# Changing an antibody Fv against a Methanocorpusculum thioredoxin domain-containing protein

Target sequence: MRIDSDLPAQPTEALPILALDEANFNTFTLQIPALVIDFFTDWCGSCRFFAEIFSDVSLEYPEIQFCICNTEENSRIAAELRIRAVPTLMFIKNGTVVKICNGALSKEEFREDLNSVFRT

Starting Fv, numbered sequentially along each chain: VH: EVQLQQSGAELVKPGASVKLSCKASGYTFTSYSMHWVKQRPGRGLEWIGRIYPSNGNTKYNEKFKSKATLTVDKPSSTAYMQLSSLTSEDSAVYYCARKASPYSTYLGYWGQGTTLTVSS VL: QAVVTQESALTTSPGETVTLTCRSSTGAVTESNFANWVQEKPDHLFTGLIGGTNKRVPGVPARFSGSLIGNKAALTITGAQTEDEAIYFCALLIDAVWVFGGGTKLTVL

The predicted pose of the binder on its target:
């Protein structure tokens, strides 16, 4: 059942997608309570397909910070986190990695995972 | 407004080195790789490489790996390309360029170019 | 070594539709080549137009569109204007390196 607002309320706007790098990764992943990260590269076909899904779905979840991290530009992060394939999706709740998905998800699969991790 | 302001024309002798600059404004310098492109008349464009300013990570076209060295100065938001052991084949217009967005795969913003002339 | 080939020159008139093409020596151009189109105007004024085959750079007029036609990348200008007179370069990502074509000189008479 979808819960509609019973009160007139200001819509909560989606957060801008945040680019993570070696300088800000630890700060944002430790301080923001709900994060999801798309690890990608510039020349990956499935990454481009998933980027559209990621961006569209981000508009549906204003309480979650959607982030991206380019693994070629941030090769140390990719190595430390053992990111071996792209796209890879990482779900972080209260500073802890709670789920990792390898490969592009469908829009519905992505929604199901977001709901399970952040809206249960 | 995104702007990439390149240094002025250079006239140099064979065997010397030169350092070209590209000053960025209108965006967060550390969040986007800076790309470099060579143009010779009648020979089209050649991609030289890119540098990610946050950590200095570089990727080069193999053809230019021994010719070009890419660096940045983060406090001044300036990218540099040093070209070494100059020959007449290095006479060209050199551009810096930035991707349109962190997720994009294309160069949306270009500097005005720096003309390098290598002459005895 | 990969070669990217474009028409050397094309002529059109204001209001006409013109299509520029971009071919790869390595095979058919697909979405995995992330075709880019860049406009060069006098005094080395470069403007990105299209990336990722068909994604218009923000601020680029709607008359510019990108596509794949047959085995080539294509830039179509629907309703060409006199200010569209320029050199148009395509670039394809081939084996992790951007390879540019030689450019098409578009004349608008």

All structures and outcomes here are predicted by computer, and none has been measured.

## Round 1: heavy Thr30→Ile + Ser33→Asn + Lys99→Leu + light Gly52→Met

Problem: Heavy Ser33 hydrogen-bonds to target Glu73, and heavy Lys99 forms a salt bridge with target Asp42. Heavy Thr30 and light Gly52 only graze target Asp21 and Arg48, respectively. How do the replacements fare?

Solution: They are predicted to diminish binding sharply, leaving no reliable pose. Leucine cannot balance an acid's charge, a plausible cost, though any of the changes could contribute. The starting design remains the current lead.

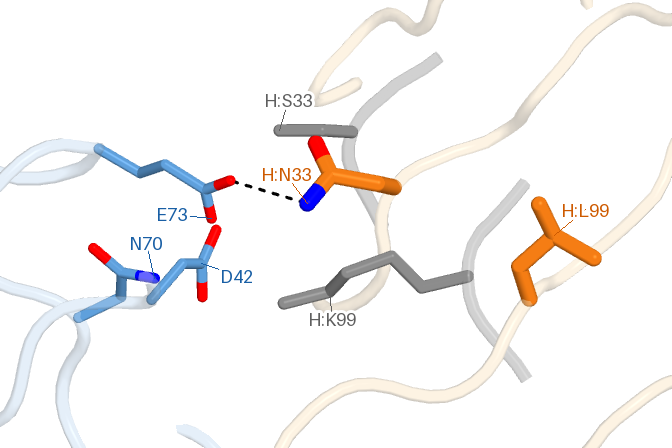
Heavy Ser33→Asn + Lys99→Leu near target Asp42, Asn70 and Glu73, with old side chains gray, new ones orange and target residues blue. Each close-up shows one of several predicted models, with close polar atoms joined by dashes; a bond that most other predictions lack is treated as absent in the text.

## Round 2: heavy Tyr103→Thr + light Gly51→Ser

Problem: Heavy Tyr103, in CDR-H3, hydrogen-bonds to target Asp38 and rests against Phe40, Ala51, Phe54 and Ile68. Light Gly51, a framework residue, brushes target Arg48. What follows?

Solution: Predicted binding falls steeply, and the model cannot place the variant with confidence. Threonine keeps a hydroxyl but is probably too short to fill the hydrophobic patch and reach the acid.

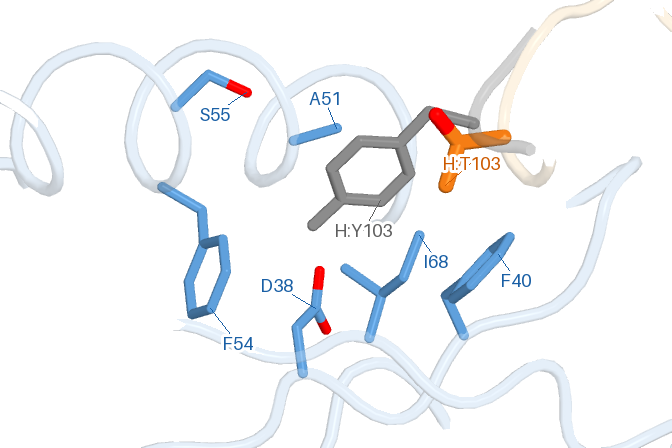
Heavy Tyr103→Thr, overlaid on the lead's pose, near target Asp38, Phe40, Phe54 and Ile68.

## Round 3: heavy Asn55→Phe + light Gly52→Pro

Problem: Heavy Asn55, in CDR-H2, hydrogen-bonds to target Glu22 and the backbone of Glu73. Light Gly52 lies at the edge of target Arg48. What do two rings do here?

Solution: The pair is predicted to diminish binding greatly, with no dependable pose. Phenylalanine cannot supply the amide's hydrogen bonds, and proline may strain CDR-L2.

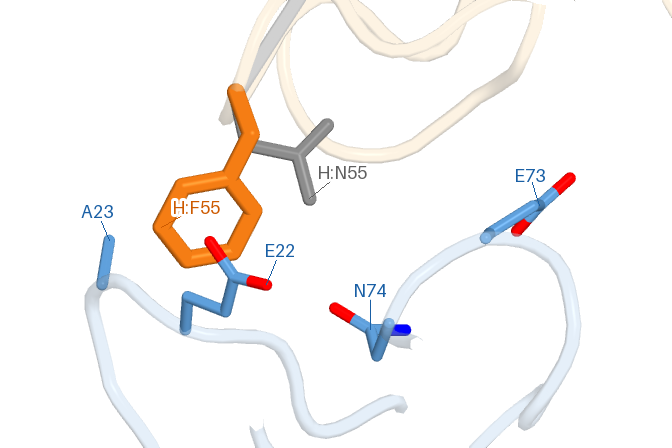
Heavy Asn55→Phe, overlaid on the lead's pose, near target Glu22, Glu73 and Asn74.

## Round 4: heavy Ser54→Ile + Pro102→Ile

Problem: Heavy Ser54 has no consistent partner, and heavy Pro102 skims target Phe40 and Ile68. How does isoleucine suit them?

Solution: Modelled binding drops heavily and the pose becomes uncertain. The sparse old contacts do not explain this, although proline may help shape the loop carrying heavy Tyr103.

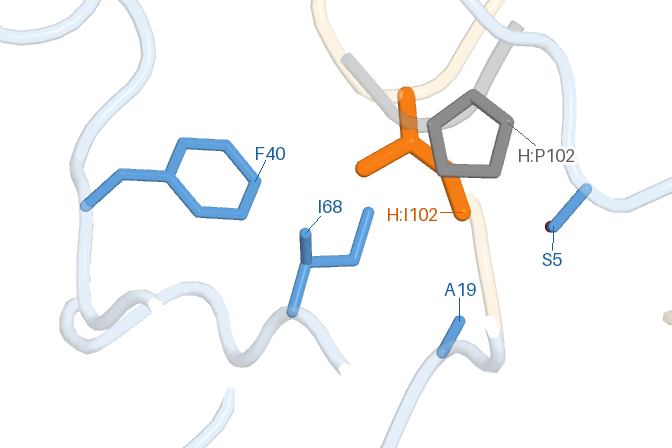
Heavy Pro102→Ile near target Ala19, Phe40 and Ile68.

## Round 5: heavy Ser33→Asp + Tyr52→Pro

Problem: Heavy Ser33 and Tyr52 both meet target Glu73, by a hydrogen bond and by packing, respectively. The tyrosine also hydrogen-bonds to target Asp21. What is the effect?

Solution: A large loss of binding is predicted, without a trustworthy pose. Aspartate would face a like charge, while proline gives up the aromatic surface.

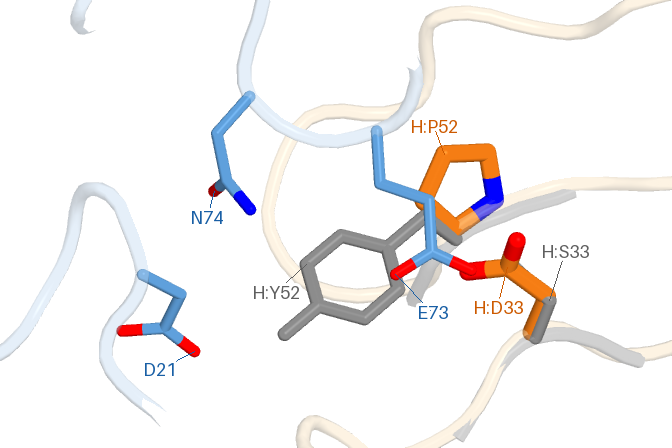
Heavy Ser33→Asp + Tyr52→Pro, overlaid on the lead's pose, near target Asp21 and Glu73.

## Round 6: heavy Thr30→Arg + Tyr52→Phe

Problem: Heavy Thr30, in CDR-H1, just reaches target Asp21. Heavy Tyr52 hydrogen-bonds to that acid and leans on target Glu73. How does binding respond?

Solution: The pair is predicted to boost binding greatly and becomes the current lead. Heavy Arg30 forms salt bridges with target Asp6 and Asp21 and packs against Ala23. Heavy Phe52 loses the hydrogen bond but lies against target Asp21, Glu73 and Asn74. Elsewhere, heavy Ser54 and Tyr103 gain packing with target Asp21 and Ile3, respectively, while heavy Asn55 loses its bond to target Glu22. Charge pairing probably outweighs the lost bonds, but neither change is tested alone.

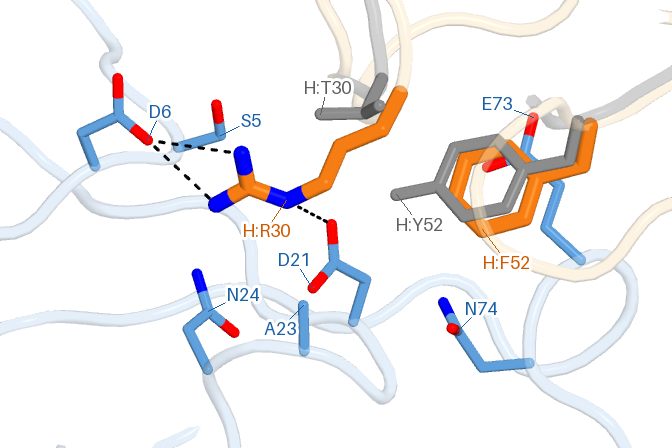
Heavy Thr30→Arg + Tyr52→Phe near target Asp6, Asp21, Ala23, Glu73 and Asn74.

## Round 7: heavy Asn55→Tyr + Asn57→Gln + Tyr103→Ala + Ser104→Gln

Problem: Both heavy asparagines hydrogen-bond to the target Glu73 backbone, and heavy Asn57 also to target Ser75. Heavy Tyr103 covers the hydrophobic patch, while heavy Ser104 grazes target Asp42. What happens?

Solution: Computed binding is far weaker, and no convincing pose emerges. Alanine would leave the patch uncovered, and longer side chains may miss the backbone bonds.

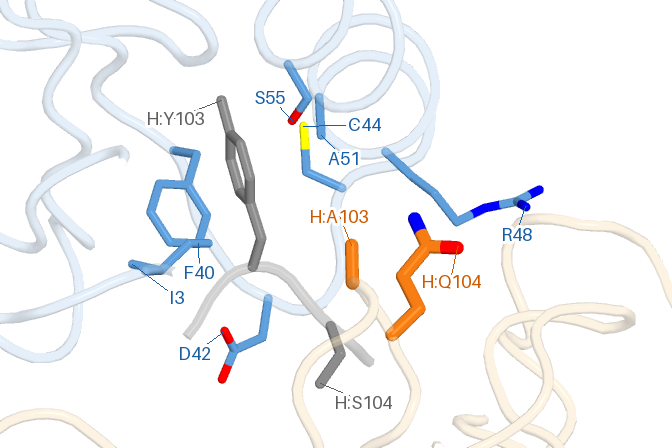
Heavy Tyr103→Ala + Ser104→Gln, overlaid on the lead's pose, near target Phe40, Asp42 and Ala51.

## Round 8: heavy Arg30→Thr + Lys99→Asn

Problem: Heavy Arg30 pairs with target Asp6 and Asp21, and heavy Lys99 with target Asp42. How do neutral polar residues compare?

Solution: They are predicted to diminish binding severely, and the pose is unresolved. Removing both positive charges from an acidic interface is the likely cause.

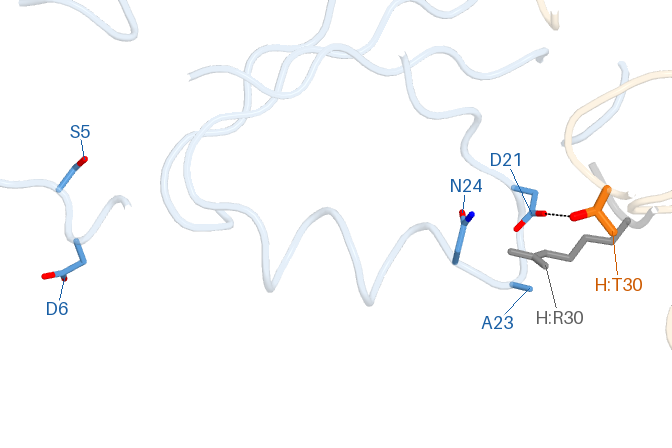
Heavy Arg30→Thr near target Asp6, Asp21 and Ala23.

## Round 9: heavy Phe52→Tyr + Lys99→Phe + Tyr103→Arg + Tyr106→Asn

Problem: Heavy Phe52 contacts target Asp21, Glu73 and Asn74. Heavy Lys99 pairs with target Asp42, heavy Tyr103 occupies the hydrophobic patch, and heavy Tyr106 has no regular partner. What does this rearrangement bring?

Solution: The model predicts much weaker binding and settles on no pose. A ring now replaces a charge beside an acid, and a charge replaces a ring on a mostly nonpolar surface. Both look like mismatches.

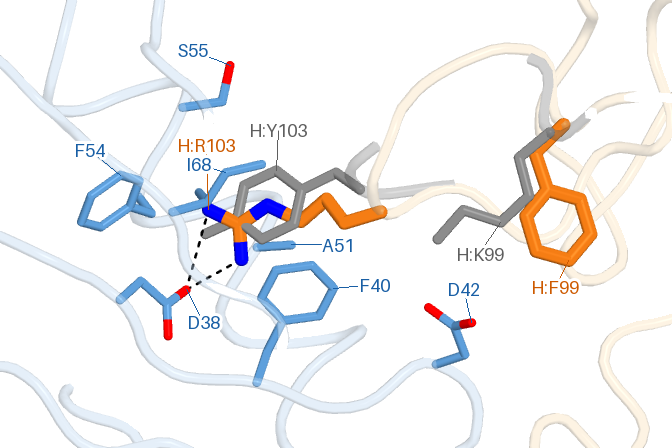
Heavy Lys99→Phe + Tyr103→Arg near target Asp38, Phe40, Asp42 and Phe54.

## Round 10: heavy Arg30→Thr + Phe52→Tyr + Lys99→Leu + light Glu31→Asp

Problem: Heavy Arg30 and Phe52 flank target Asp21. Heavy Lys99 and light Glu31 form salt bridges with target Asp42 and Arg48, respectively. Where does this combination land?

Solution: Predicted binding lands far below the current lead's. The first two changes merely restore starting residues, so the accompanying loss of a clear pose points to the uncharged leucine, the shorter aspartate, or both.

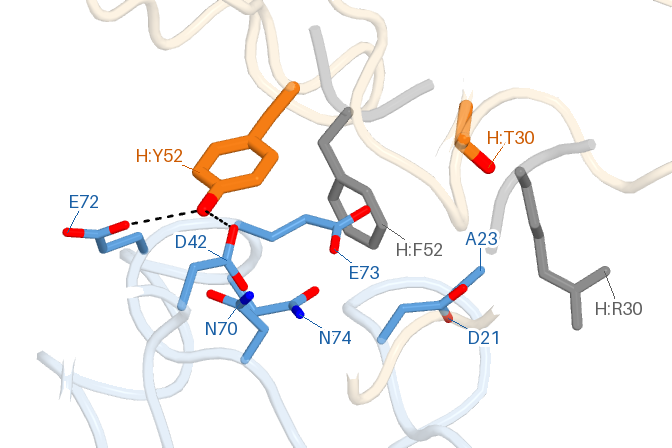
Heavy Arg30→Thr + Phe52→Tyr near target Asp21, Ala23, Glu73 and Asn74.

## Round 11: heavy Ser33→Thr + Tyr103→Asp

Problem: Heavy Ser33 hydrogen-bonds to target Glu73, and heavy Tyr103 to target Asp38 amid hydrophobic neighbors. What is the result?

Solution: The changes are predicted to diminish binding substantially, with the placement in doubt. Aspartate would bring negative charge near another acid and remove the ring, which could mask any effect of the subtler threonine change.

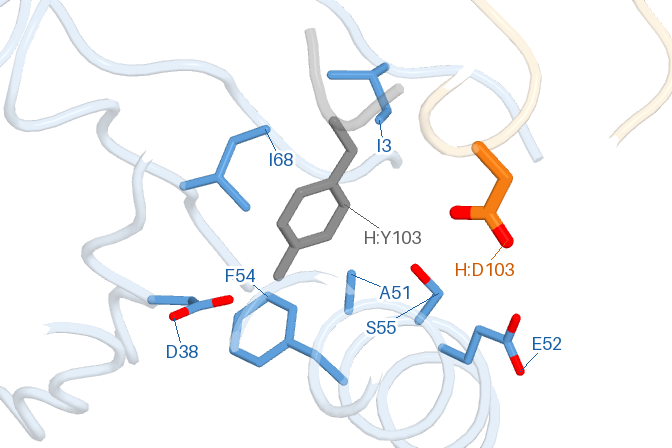
Heavy Tyr103→Asp, overlaid on the lead's pose, near target Asp38, Ala51, Phe54 and Ile68.

## Round 12: heavy Ser33→Lys + Asn57→Tyr

Problem: Heavy Ser33 bonds to target Glu73, while heavy Asn57 bonds to that residue's backbone and to target Ser75. How do larger side chains do?

Solution: Expected binding declines sharply, and no pose is secure. Lysine's charge should suit glutamate, so crowding or the lost asparagine bonds may be responsible. Every replacement tried for heavy Ser33 is larger than serine, though none comes alone.

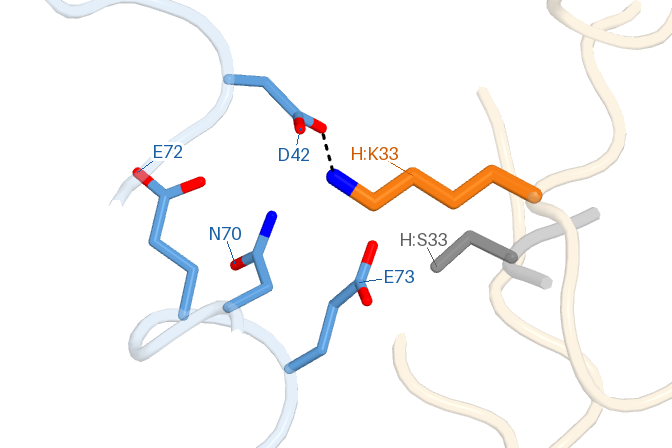
Heavy Ser33→Lys near target Asp42, Glu72 and Glu73.

## Round 13: heavy Ser31→Thr + light Ala96→Arg

Problem: Heavy Ser31 hydrogen-bonds to target Ser5. Light Ala96, in CDR-L3, makes no lasting contact. What do these changes yield?

Solution: They are predicted to boost binding, and the variant takes over as the current lead. Light Arg96 packs against target Trp43, and heavy Arg30 gains packing with target Asp21. Heavy Thr31 loses the hydrogen bond and only brushes target Asp21. Arginine often sits well against an aromatic ring, making it the likelier contributor, although its effect is not isolated.

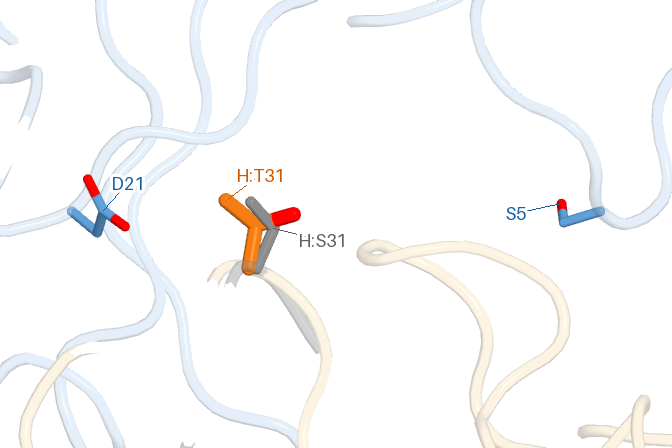
Heavy Ser31→Thr near target Ser5 and Asp21.

## Round 14: heavy Phe52→Trp + Ser54→Gly

Problem: Heavy Phe52 rests against target Asp21, Glu73 and Asn74, and heavy Ser54 now hydrogen-bonds to target Asp21. What comes of enlarging one and trimming the other?

Solution: A steep fall in binding is predicted, with no credible pose. Tryptophan may overfill the space, while glycine removes the bonding hydroxyl and may loosen the loop.

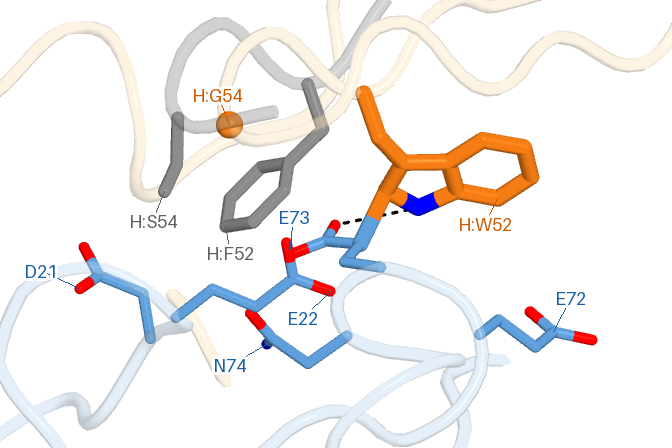
Heavy Phe52→Trp + Ser54→Gly near target Asp21, Glu22, Glu73 and Asn74.

## Round 15: heavy Phe52→Asp + light Gly52→Gln

Problem: Heavy Phe52 sits between target Asp21 and Glu73, while light Gly52 has no persistent contact. How do polar replacements fare?

Solution: This pair is predicted to diminish binding greatly, leaving the pose undetermined. Aspartate would probably be repelled by both acids, and the light-chain loop may also depend on glycine's flexibility.

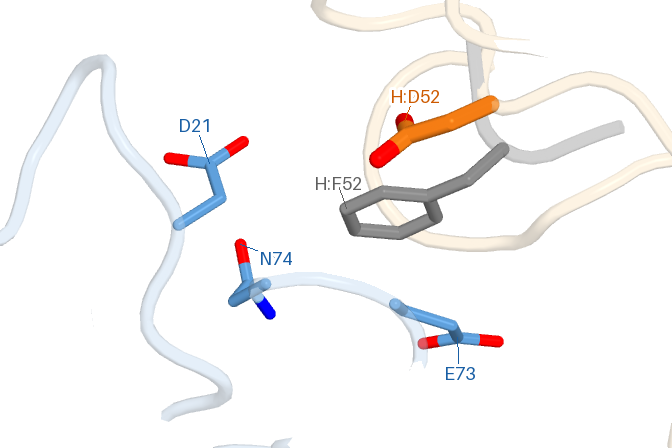
Heavy Phe52→Asp, overlaid on the lead's pose, near target Asp21, Glu73 and Asn74.

## Round 16: heavy Lys59→Arg + Thr105→Ser + Tyr106→Ala + light Val57→Leu

Problem: In the current lead, heavy Lys59 only skims target Trp43 and Glu72. The other residues being changed have no stable partners. What is the outcome?

Solution: The set is predicted to boost binding and is carried forward. Heavy Arg59 forms a salt bridge with target Glu72, heavy Ser105 packs against target Asp42, and heavy Lys99 adds a salt bridge to target Glu73. Heavy Ala106 and light Leu57 remain without steady contacts. Better charge pairing is a plausible reason, but no single change can take the credit.

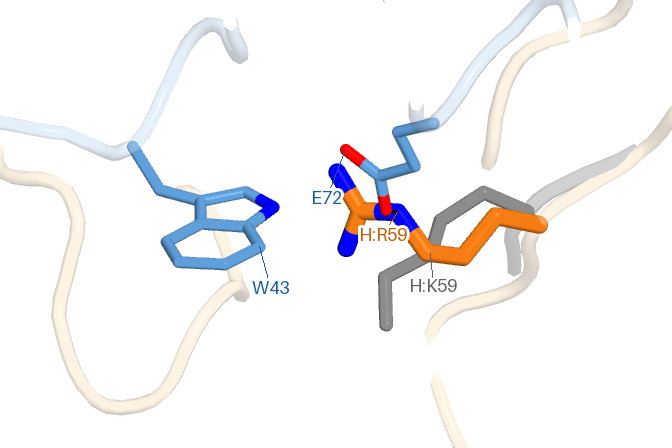
Heavy Lys59→Arg near target Trp43 and Glu72.

## What this target wants

The best design combines the changes of rounds 6, 13 and 16. It has a confidently modelled interface and is predicted to bind far better than the start.

Final sequence: VH: EVQLQQSGAELVKPGASVKLSCKASGYTFRTYSMHWVKQRPGRGLEWIGRIFPSNGNTRYNEKFKSKATLTVDKPSSTAYMQLSSLTSEDSAVYYCARKASPYSSALGYWGQGTTLTVSS VL: QAVVTQESALTTSPGETVTLTCRSSTGAVTESNFANWVQEKPDHLFTGLIGGTNKRLPGVPARFSGSLIGNKAALTITGAQTEDEAIYFCALLIDRVWVFGGGTKLTVL

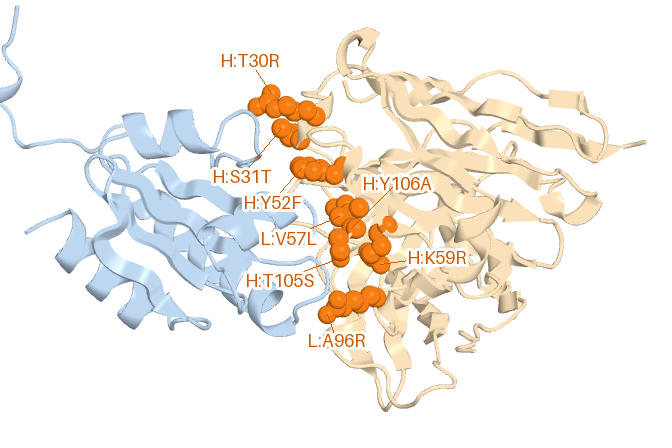
The final complex, with the target pale blue, the binder pale orange and side chains differing from the start as orange spheres.

The predictions favor positive side chains facing the target's acids: heavy Arg30 at Asp21, heavy Arg59 at Glu72, and heavy Lys99 at Asp42 and Glu73. They favor heavy Tyr103, whose ring covers the patch around target Phe40 while its hydroxyl reaches Asp38, and a medium-sized ring, heavy Phe52, between target Asp21 and Glu73. Compact polar residues at heavy 33, 54, 55 and 57 supply hydrogen bonds nearby.

Light Phe34, Leu93 and Arg96 provide packing around target Trp43, while light Glu31 and Lys55 complement the charges of target Arg48 and Glu52.

The predictions discourage acids facing acids, neutralizing heavy Lys99, removing the ring of heavy Tyr103, and adding bulk at the compact polar positions or light Gly52. Because the changes always come in groups, each preference remains an inference.